# Mutating a nanobody against a SinR family protein

The target is a bacterial SinR family protein, or possibly one domain of it: MAVYVIGYDLDKPGQDYSSLIAEIKGLGSWWHCLDSTWIINTQLTATEVRDALKAKMDANDKLLVAAVGAPGAWSGFDKNCSDWLLKNLH

The starting binder is a nanobody (VHH): QWQLVESGGGLVQAGGSLRLSCTASGFTDIILGMGWYRQTAGNEREWVAFILYSGKAFYADSVKGRFTISRDNAKNTVYLQMNSLKPEDTAVYYCAANSEENHDDSWGQGTPVTVSS

Folding the sequences together gives this model.
Amino acid sequence: MAVYVIGYDLDKPGQDYSSLIAEIKGLGSWWHCLDSTWIINTQLTATEVRDALKAKMDANDKLLVAAVGAPGAWSGFDKNCSDWLLKNLH
Amino acid sequence: QWQLVESGGGLVQAGGSLRLSCTASGFTDIILGMGWYRQTAGNEREWVAFILYSGKAFYADSVKGRFTISRDNAKNTVYLQMNSLKPEDTAVYYCAANSEENHDDSWGQGTPVTVSS
Repeated sequence: MAVYVIGYDLDKPGQDYSSLIAEIKGLGSWWHCLDSTWIINTQLTATEVRDALKAKMDANDKLLVAAVGAPGAWSGFDKNCSDWLLKNLH
Repeated sequence: QWQLVESGGGLVQAGGSLRLSCTASGFTDIILGMGWYRQTAGNEREWVAFILYSGKAFYADSVKGRFTISRDNAKNTVYLQMNSLKPEDTAVYYCAANSEENHDDSWGQGTPVTVSS
């Protein structure tokens, strides 16, 4: 299992990217408690995650997939969001 | 609450084949990722294979070239074709799935596979 932060810039804001979001949610357990930040826990490598998400993006879109872990700190989240981070962010 | 039900496990000789199935039922949202894990006594569950709704498949190194994962989205069913089986493949095989609304994986009860030499 590995934990990744996922960030992206879409070249055409306002386009429907529901298939990209569905792919992110399908890769493993997921956290989306900030507007523009996803965190996932998955069995896939960062390269495999990138390739799966690229298939749902245009050539001009930008994507970052980076491994993350402890130490981490956060504030202002509700219990469900905080519990996910406590369980998964090591 | 939805359920995952595995079938197709059993006893097989080394070099043989089995096909596992797992069906999701009682489910009201879209099942996005589906996969197989296995567990031997005294060990943690080991990931085997994973398939996205799009059909893109991923495999652990220990099974690449021998196992094939596939899915039938109309039936909410995932399959694991296991070829060239080895005694080391002996385990309880678990189906897992995640969905559009469920943040964590859901698990089946497991189906035992025994590969004799």

Residues are numbered sequentially along each chain, not by an antibody scheme. All structures and binding effects here are computed predictions rather than experimental measurements.

The site centers on the target's residues Ala22 to Trp30, where a helix ends at Leu27 and turns through Gly28 into a strand. The nanobody's CDR1 and CDR2 loops lie against the helix, while CDR3 hydrogen-bonds to the backbone of the target's Lys25, Gly26 and Trp30. The framework and CDR2 also cover a neighboring target patch of Gln43, Leu44 and Glu48. Each variant is built on the running best, initially the starting design.

## L52K

The L52K form of the binder is predicted to grip the target far less tightly. In CDR2, Leu52 rests against the target's Glu23 and Leu27, whereas the lysine variant has no reliably modelled pose. Although lysine might pair with the glutamate, burying its charge beside a leucine probably costs more than that would return. Leu52 stays.

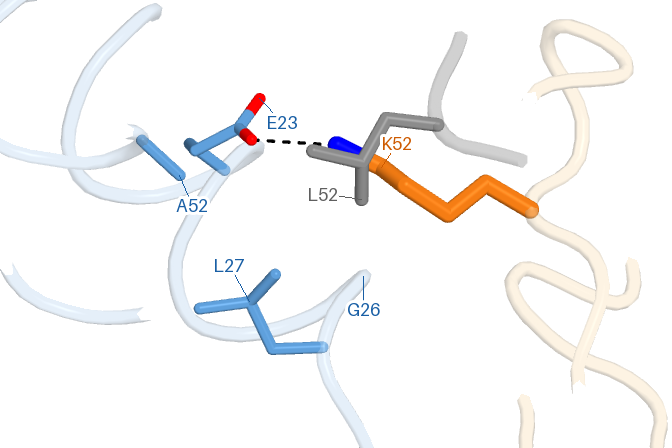
L52K is shown with the old side chain in gray, the new one in orange and the target's Glu23, Gly26, Leu27 and Ala52 in blue. Here and below, any dashes link polar atoms that lie close in one sampled model; a bond that most other predictions lack is treated as absent in the text.

## L32I

Judged against the running best, the L32I variant's predicted hold on the target is looser. Leu32 of CDR1 sits against the target's Ala22, Lys25 and Gly26. Isoleucine is equally large and similarly hydrophobic, which suggests a problem of shape, but the variant's placement is too uncertain to show one. The mutation is dropped.

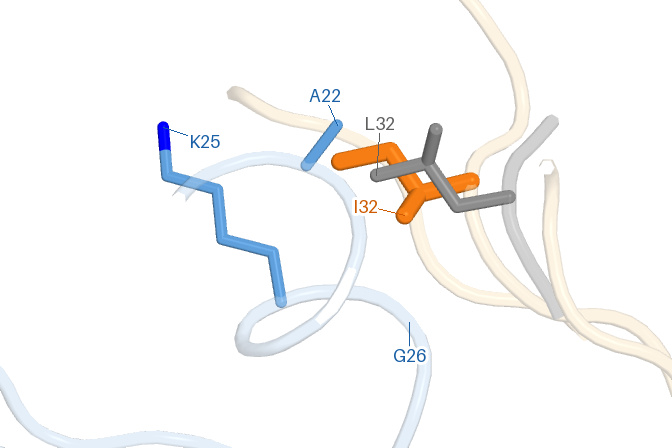
L32I is shown beside the target's Ala22, Lys25 and Gly26.

## G33E

When G33E is introduced into the running best, predicted binding declines sharply. Gly33 of CDR1 only grazes the target's Gly26, and no dependable pose emerges with glutamate. A long, acidic side chain may be both crowded and repelled by the backbone carbonyls at the end of the helix. The starting design stands.

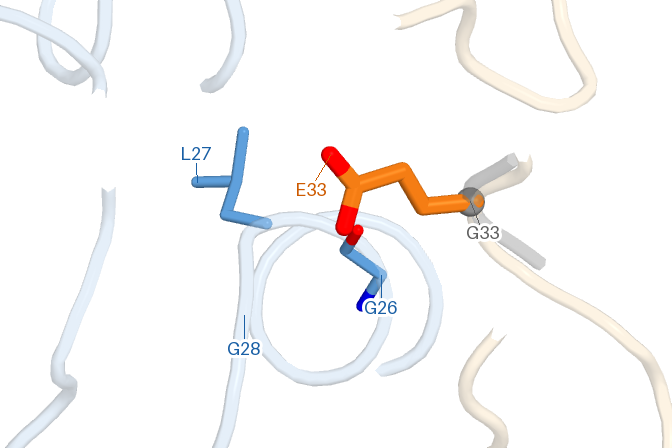
The G33E variant is laid onto the earlier design's pose, near the target's Gly26, Leu27 and Gly28.

## K56R and H103P

After K56R and H103P, the computed affinity for the target is higher. In CDR2, Lys56 has no lasting contact, while Arg56 lies against the target's Asp51 and Ala52. In CDR3, Pro103 gives up histidine's side-chain hydrogen bond to the target's Trp30 but keeps the packing and the bond between backbones. The binder's Ser54 also gains a hydrogen bond to the target's Glu23. Either mutation could be responsible, and both are carried forward.

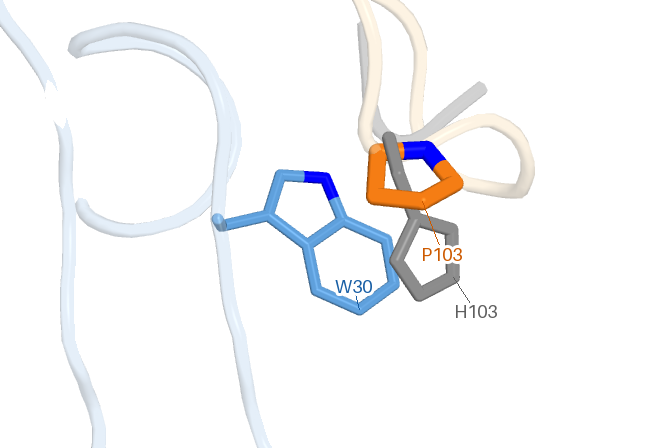
H103P is shown beside the target's Trp30.

## L32V and R56T

Swapped into the running best, L32V and R56T are predicted to impair binding. Val32 keeps leucine's contacts with the target's Ala22 and Lys25 and adds Gly26, but Thr56 loses the target's Asp51 and Ala52. The binder's Asn98 also shifts its hydrogen bond from the target's Gly26 to Gly28. Threonine's short reach is a plausible cause, though the pair cannot establish it. Neither is kept.

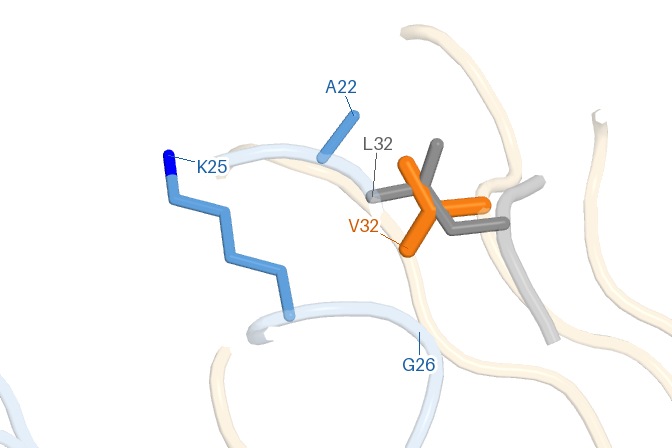
L32V is shown with the target's Ala22, Lys25 and Gly26.

## N98L and N102F

The binder carrying N98L and N102F is expected to grip the target much less tightly. In CDR3, Asn98 hydrogen-bonds to the backbone of the target's Gly26, while Asn102 just brushes the target's Trp30. The variant cannot be placed with confidence. Leucine's side chain cannot make that hydrogen bond, which may explain the loss, but the bulky phenylalanine could contribute. Both are discarded.

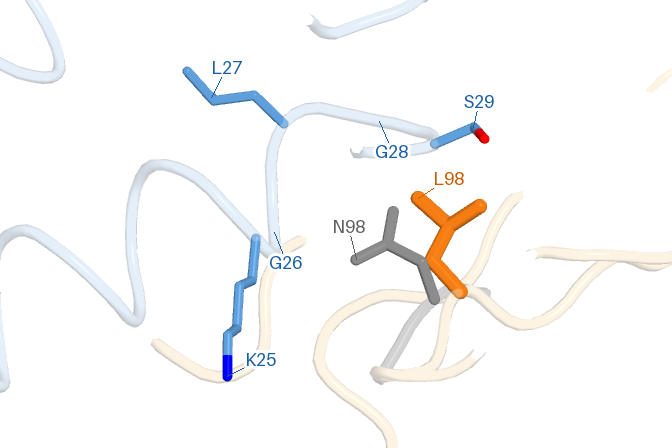
N98L is shown against target residues Lys25 through Ser29.

## N98R

Compared with the running best, the N98R variant's modelled hold is firmer. Where asparagine bonds to the backbone of the target's Gly26, arginine bonds to that of both Gly26 and Leu27, and it still lies against Gly28. A helix's C-terminal end exposes carbonyl oxygens, which likely suit a positively charged hydrogen-bond donor. Arg98 joins the running best, despite some lost packing by the binder's Tyr37 and Phe50.

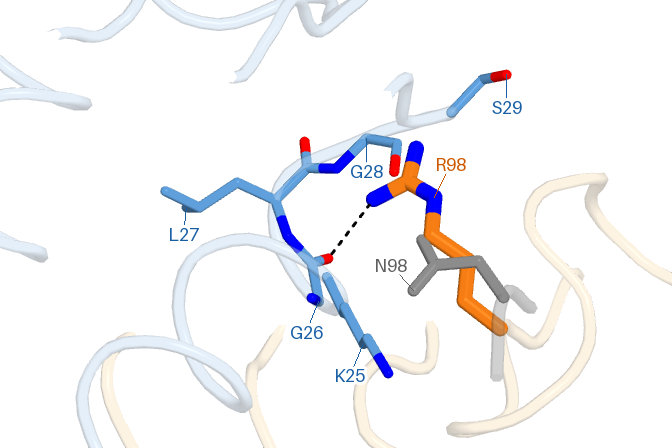
N98R is shown against target residues Lys25 through Ser29.

## R98E

When R98E is introduced, predicted binding to the target falls steeply. Arginine's bonds to the target's Gly26 and Leu27 give way to a complex with no trustworthy pose. Charged glutamate cannot donate those bonds and would face partially negative oxygens, supporting the inference that this spot favors a donor. Arg98 stays.

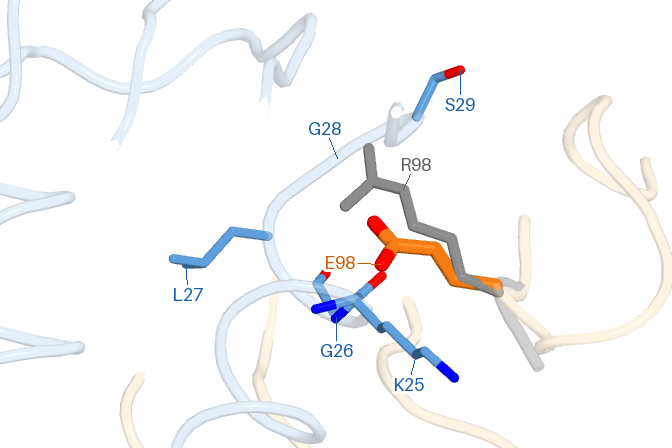
The R98E variant is laid onto the earlier design's pose, beside target residues Lys25 through Ser29.

## L32V and P103G

After L32V and P103G, the predicted affinity is about the same. Val32 again adds contact with the target's Gly26. Pro103, which now makes a backbone hydrogen bond to the target's Ser29 and leans on Trp30, becomes a glycine that only skims that strand. A gain may offset a loss, or both changes may matter little. The running best is unchanged.

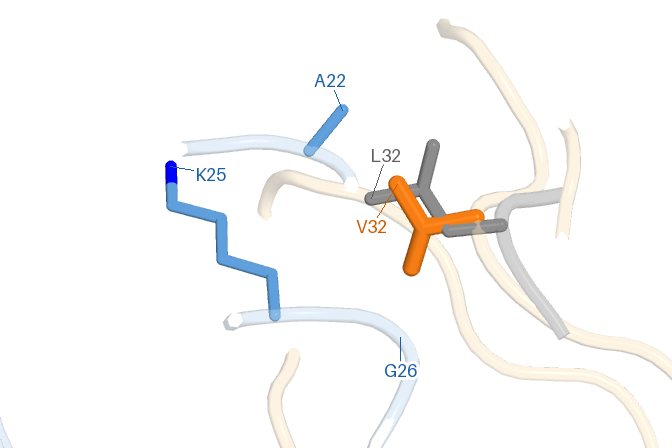
L32V is shown next to the target's Ala22, Lys25 and Gly26.

## R56Y

Swapped into the running best, R56Y impairs computed binding. Arg56 at this stage touches the target's Ala52, and tyrosine touches both Asp51 and Ala52, so the contacts do not explain the decline. Arginine's positive charge may be useful near the target's acidic Glu23 and Asp51. Arg56 is retained.

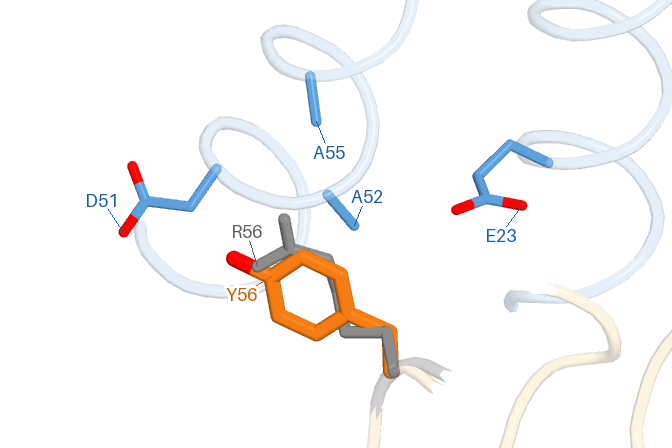
R56Y is shown among the target's Glu23, Asp51, Ala52 and Ala55.

## S54Y

The S54Y form is predicted to grip the target about as tightly as the running best. At this CDR2 position, tyrosine preserves serine's hydrogen bond to the target's Glu23 and adds packing against that residue and the target's Lys56. However, the binder's Leu52 and Phe58 lose contacts, so the larger ring seems to trade one fit for another. Ser54 stays.

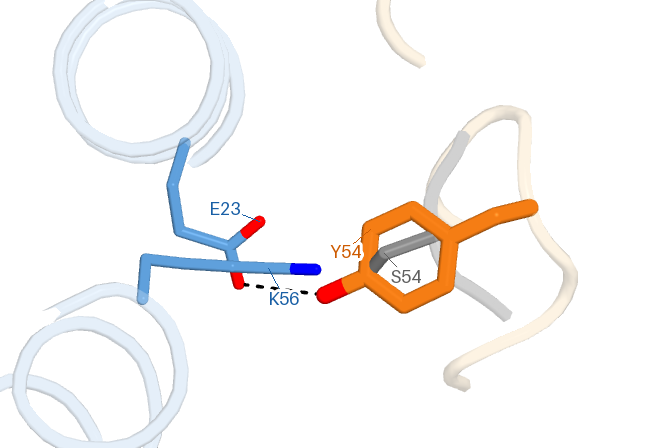
S54Y is shown with the target's Glu23 and Lys56.

## R98N and D105P

Judged against the running best, the predicted hold with R98N and D105P is neither clearly firmer nor looser. Asn98 keeps the bond to the target's Gly26 but lacks arginine's bond to Leu27. Further along CDR3, Pro105 meets the target's Ser29, where aspartate has no stable contact. Since arginine alone outperforms asparagine, proline may be making up the difference. The pair is not adopted.

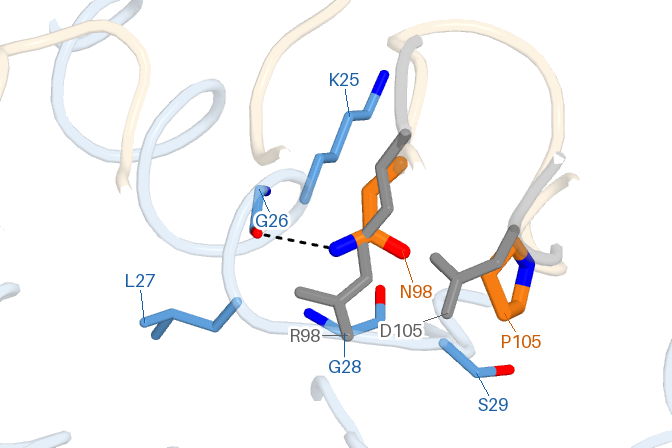
R98N and D105P are shown with target residues Lys25 through Ser29.

## F58M and D104T

When F58M and D104T are introduced, modelled binding declines. Phe58 of CDR2 spans the target's Leu27, Leu44 and Glu48, while methionine reaches only the leucines. Binder position 104 hardly meets the target's Ser29 with either side chain. Losing the ring is the likelier cause, though it is not isolated here, and a new salt bridge from the binder's Arg56 to the target's Glu23 does not compensate. Both mutations are dropped.

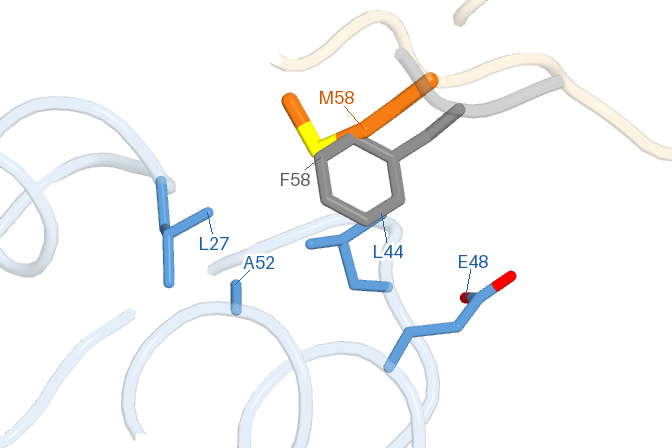
F58M is shown with the target's Leu27, Leu44, Glu48 and Ala52.

## F58D and P103H

After F58D and P103H, the expected affinity is far lower. Of phenylalanine's target partners, Asp58 keeps only Leu44, and it brings a negative charge to a hydrophobic patch bordered by Glu48. His103 adds hydrogen bonds to the backbone of the target's Trp30. The contacts therefore point toward aspartate as the liability, without proving it. Neither mutation is kept.

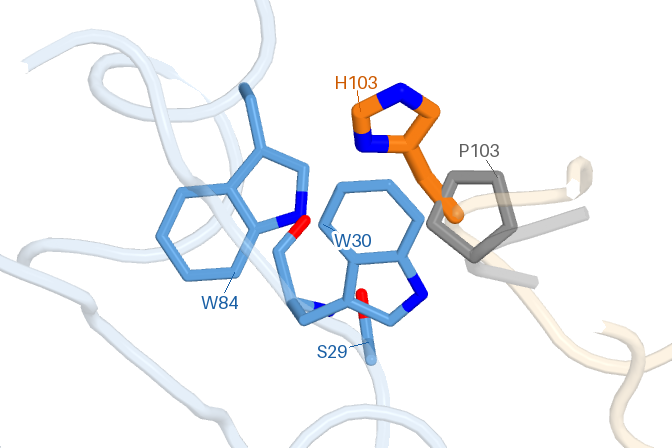
P103H is shown with the target's Ser29, Trp30 and Trp84.

## F58N

Placed in the running best, F58N is predicted to impair binding. Asparagine holds on to the target's Leu44 but loses Leu27 and Glu48. This single mutation isolates binder position 58 and suggests that a broad hydrophobic ring covers the two leucines better than a small polar group can. Phe58 stays.

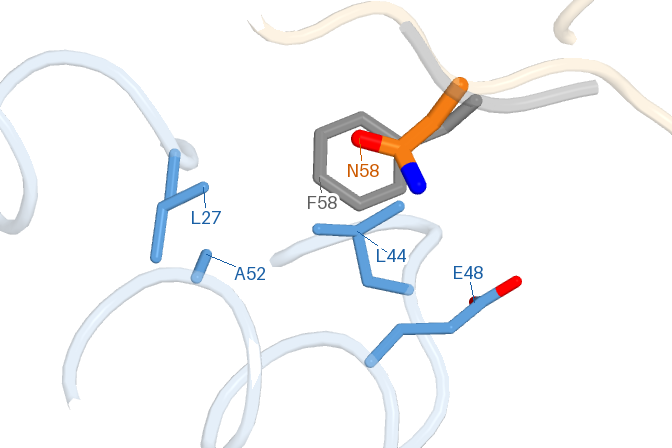
F58N is shown with the target's Leu27, Leu44, Glu48 and Ala52.

## L32V and G33S

The binder carrying L32V and G33S is predicted to grip the target far more tightly. Val32 adds the target's Gly26 to its contacts, and Ser33 hydrogen-bonds to that residue's backbone, where the binder's glycine has no persistent contact. The binder's Phe50 also settles onto the target's Leu27 and Leu44, and Arg98 gains a bond to the target's Lys25 backbone.

Serine is probably small enough to fit and donate a bond where glutamate cannot. Valine's earlier pairings bring no net gain, which hints at serine, but the two may cooperate. Both are carried forward.

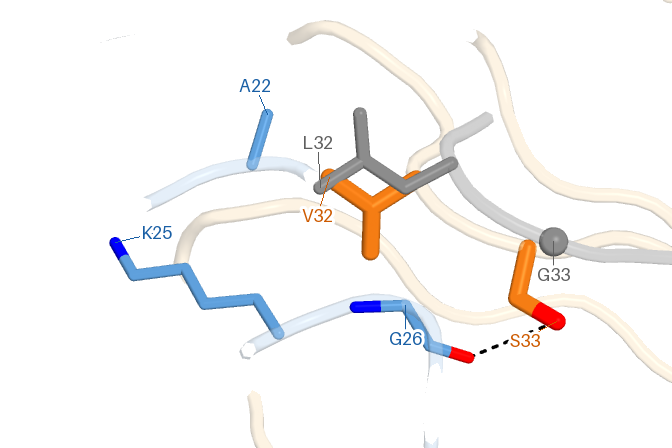
L32V and G33S are shown with the target's Ala22, Lys25 and Gly26.

## F50Y and R98Y

Against the running best, the variant with F50Y and R98Y has a much looser predicted hold. Phe50 of CDR2 presses on the target's Leu27 and Leu44, whereas Tyr50 scarcely reaches Leu27. Tyr98 stays against the target's Gly28 but makes none of arginine's bonds to the backbone of Lys25, Gly26 and Gly28. Lost packing, lost hydrogen bonds or both could account for the drop, and the pair is set aside.

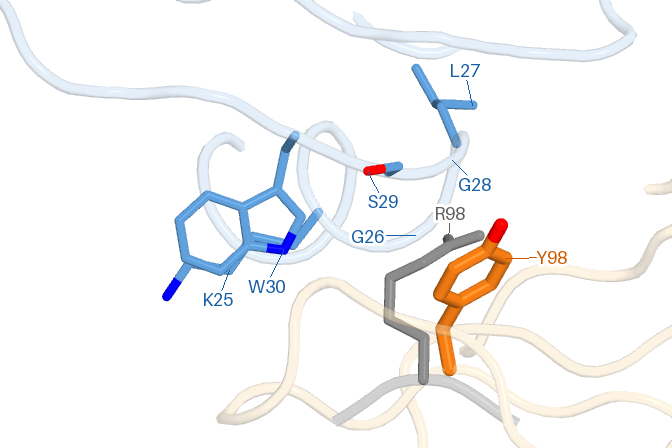
R98Y is shown against target residues Lys25 through Trp30.

## The overall best and what the target favors

The best design carries L32V, G33S, K56R, N98R and H103P. It has a confidently modelled interface and is predicted to bind far better than the start.

Its sequence is: QWQLVESGGGLVQAGGSLRLSCTASGFTDIIVSMGWYRQTAGNEREWVAFILYSGRAFYADSVKGRFTISRDNAKNTVYLQMNSLKPEDTAVYYCAARSEENPDDSWGQGTPVTVSS

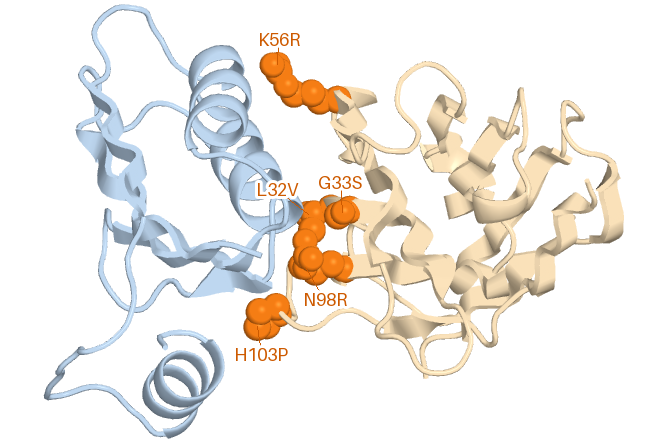
The final complex is shown with the target in pale blue, the binder in pale orange and side chains that differ from the start as orange spheres.

The predictions favor hydrogen-bond donors aimed at the target's backbone from Lys25 to Gly28. The binder supplies these with a long, positive arginine at 98 and a small serine at 33, the latter tested only alongside Val32, which lies against the helix. They also favor hydrophobic cover for the target's Leu27 and Leu44, provided by the binder's Phe50, Leu52 and Phe58.

At the edges of the binder's interface, arginine is preferred to tyrosine at 56, while serine and tyrosine serve about equally at 54. Pro103 rests on the target's Trp30 and Trp84, although its own contribution is never isolated.

The predictions argue most strongly against glutamate at binder positions 33 and 98 and lysine at 52. They also disfavor isoleucine at 32 and a small polar residue at 58. Leucine or tyrosine at 98 and tyrosine at 50 are suspect, on the evidence of paired mutations only.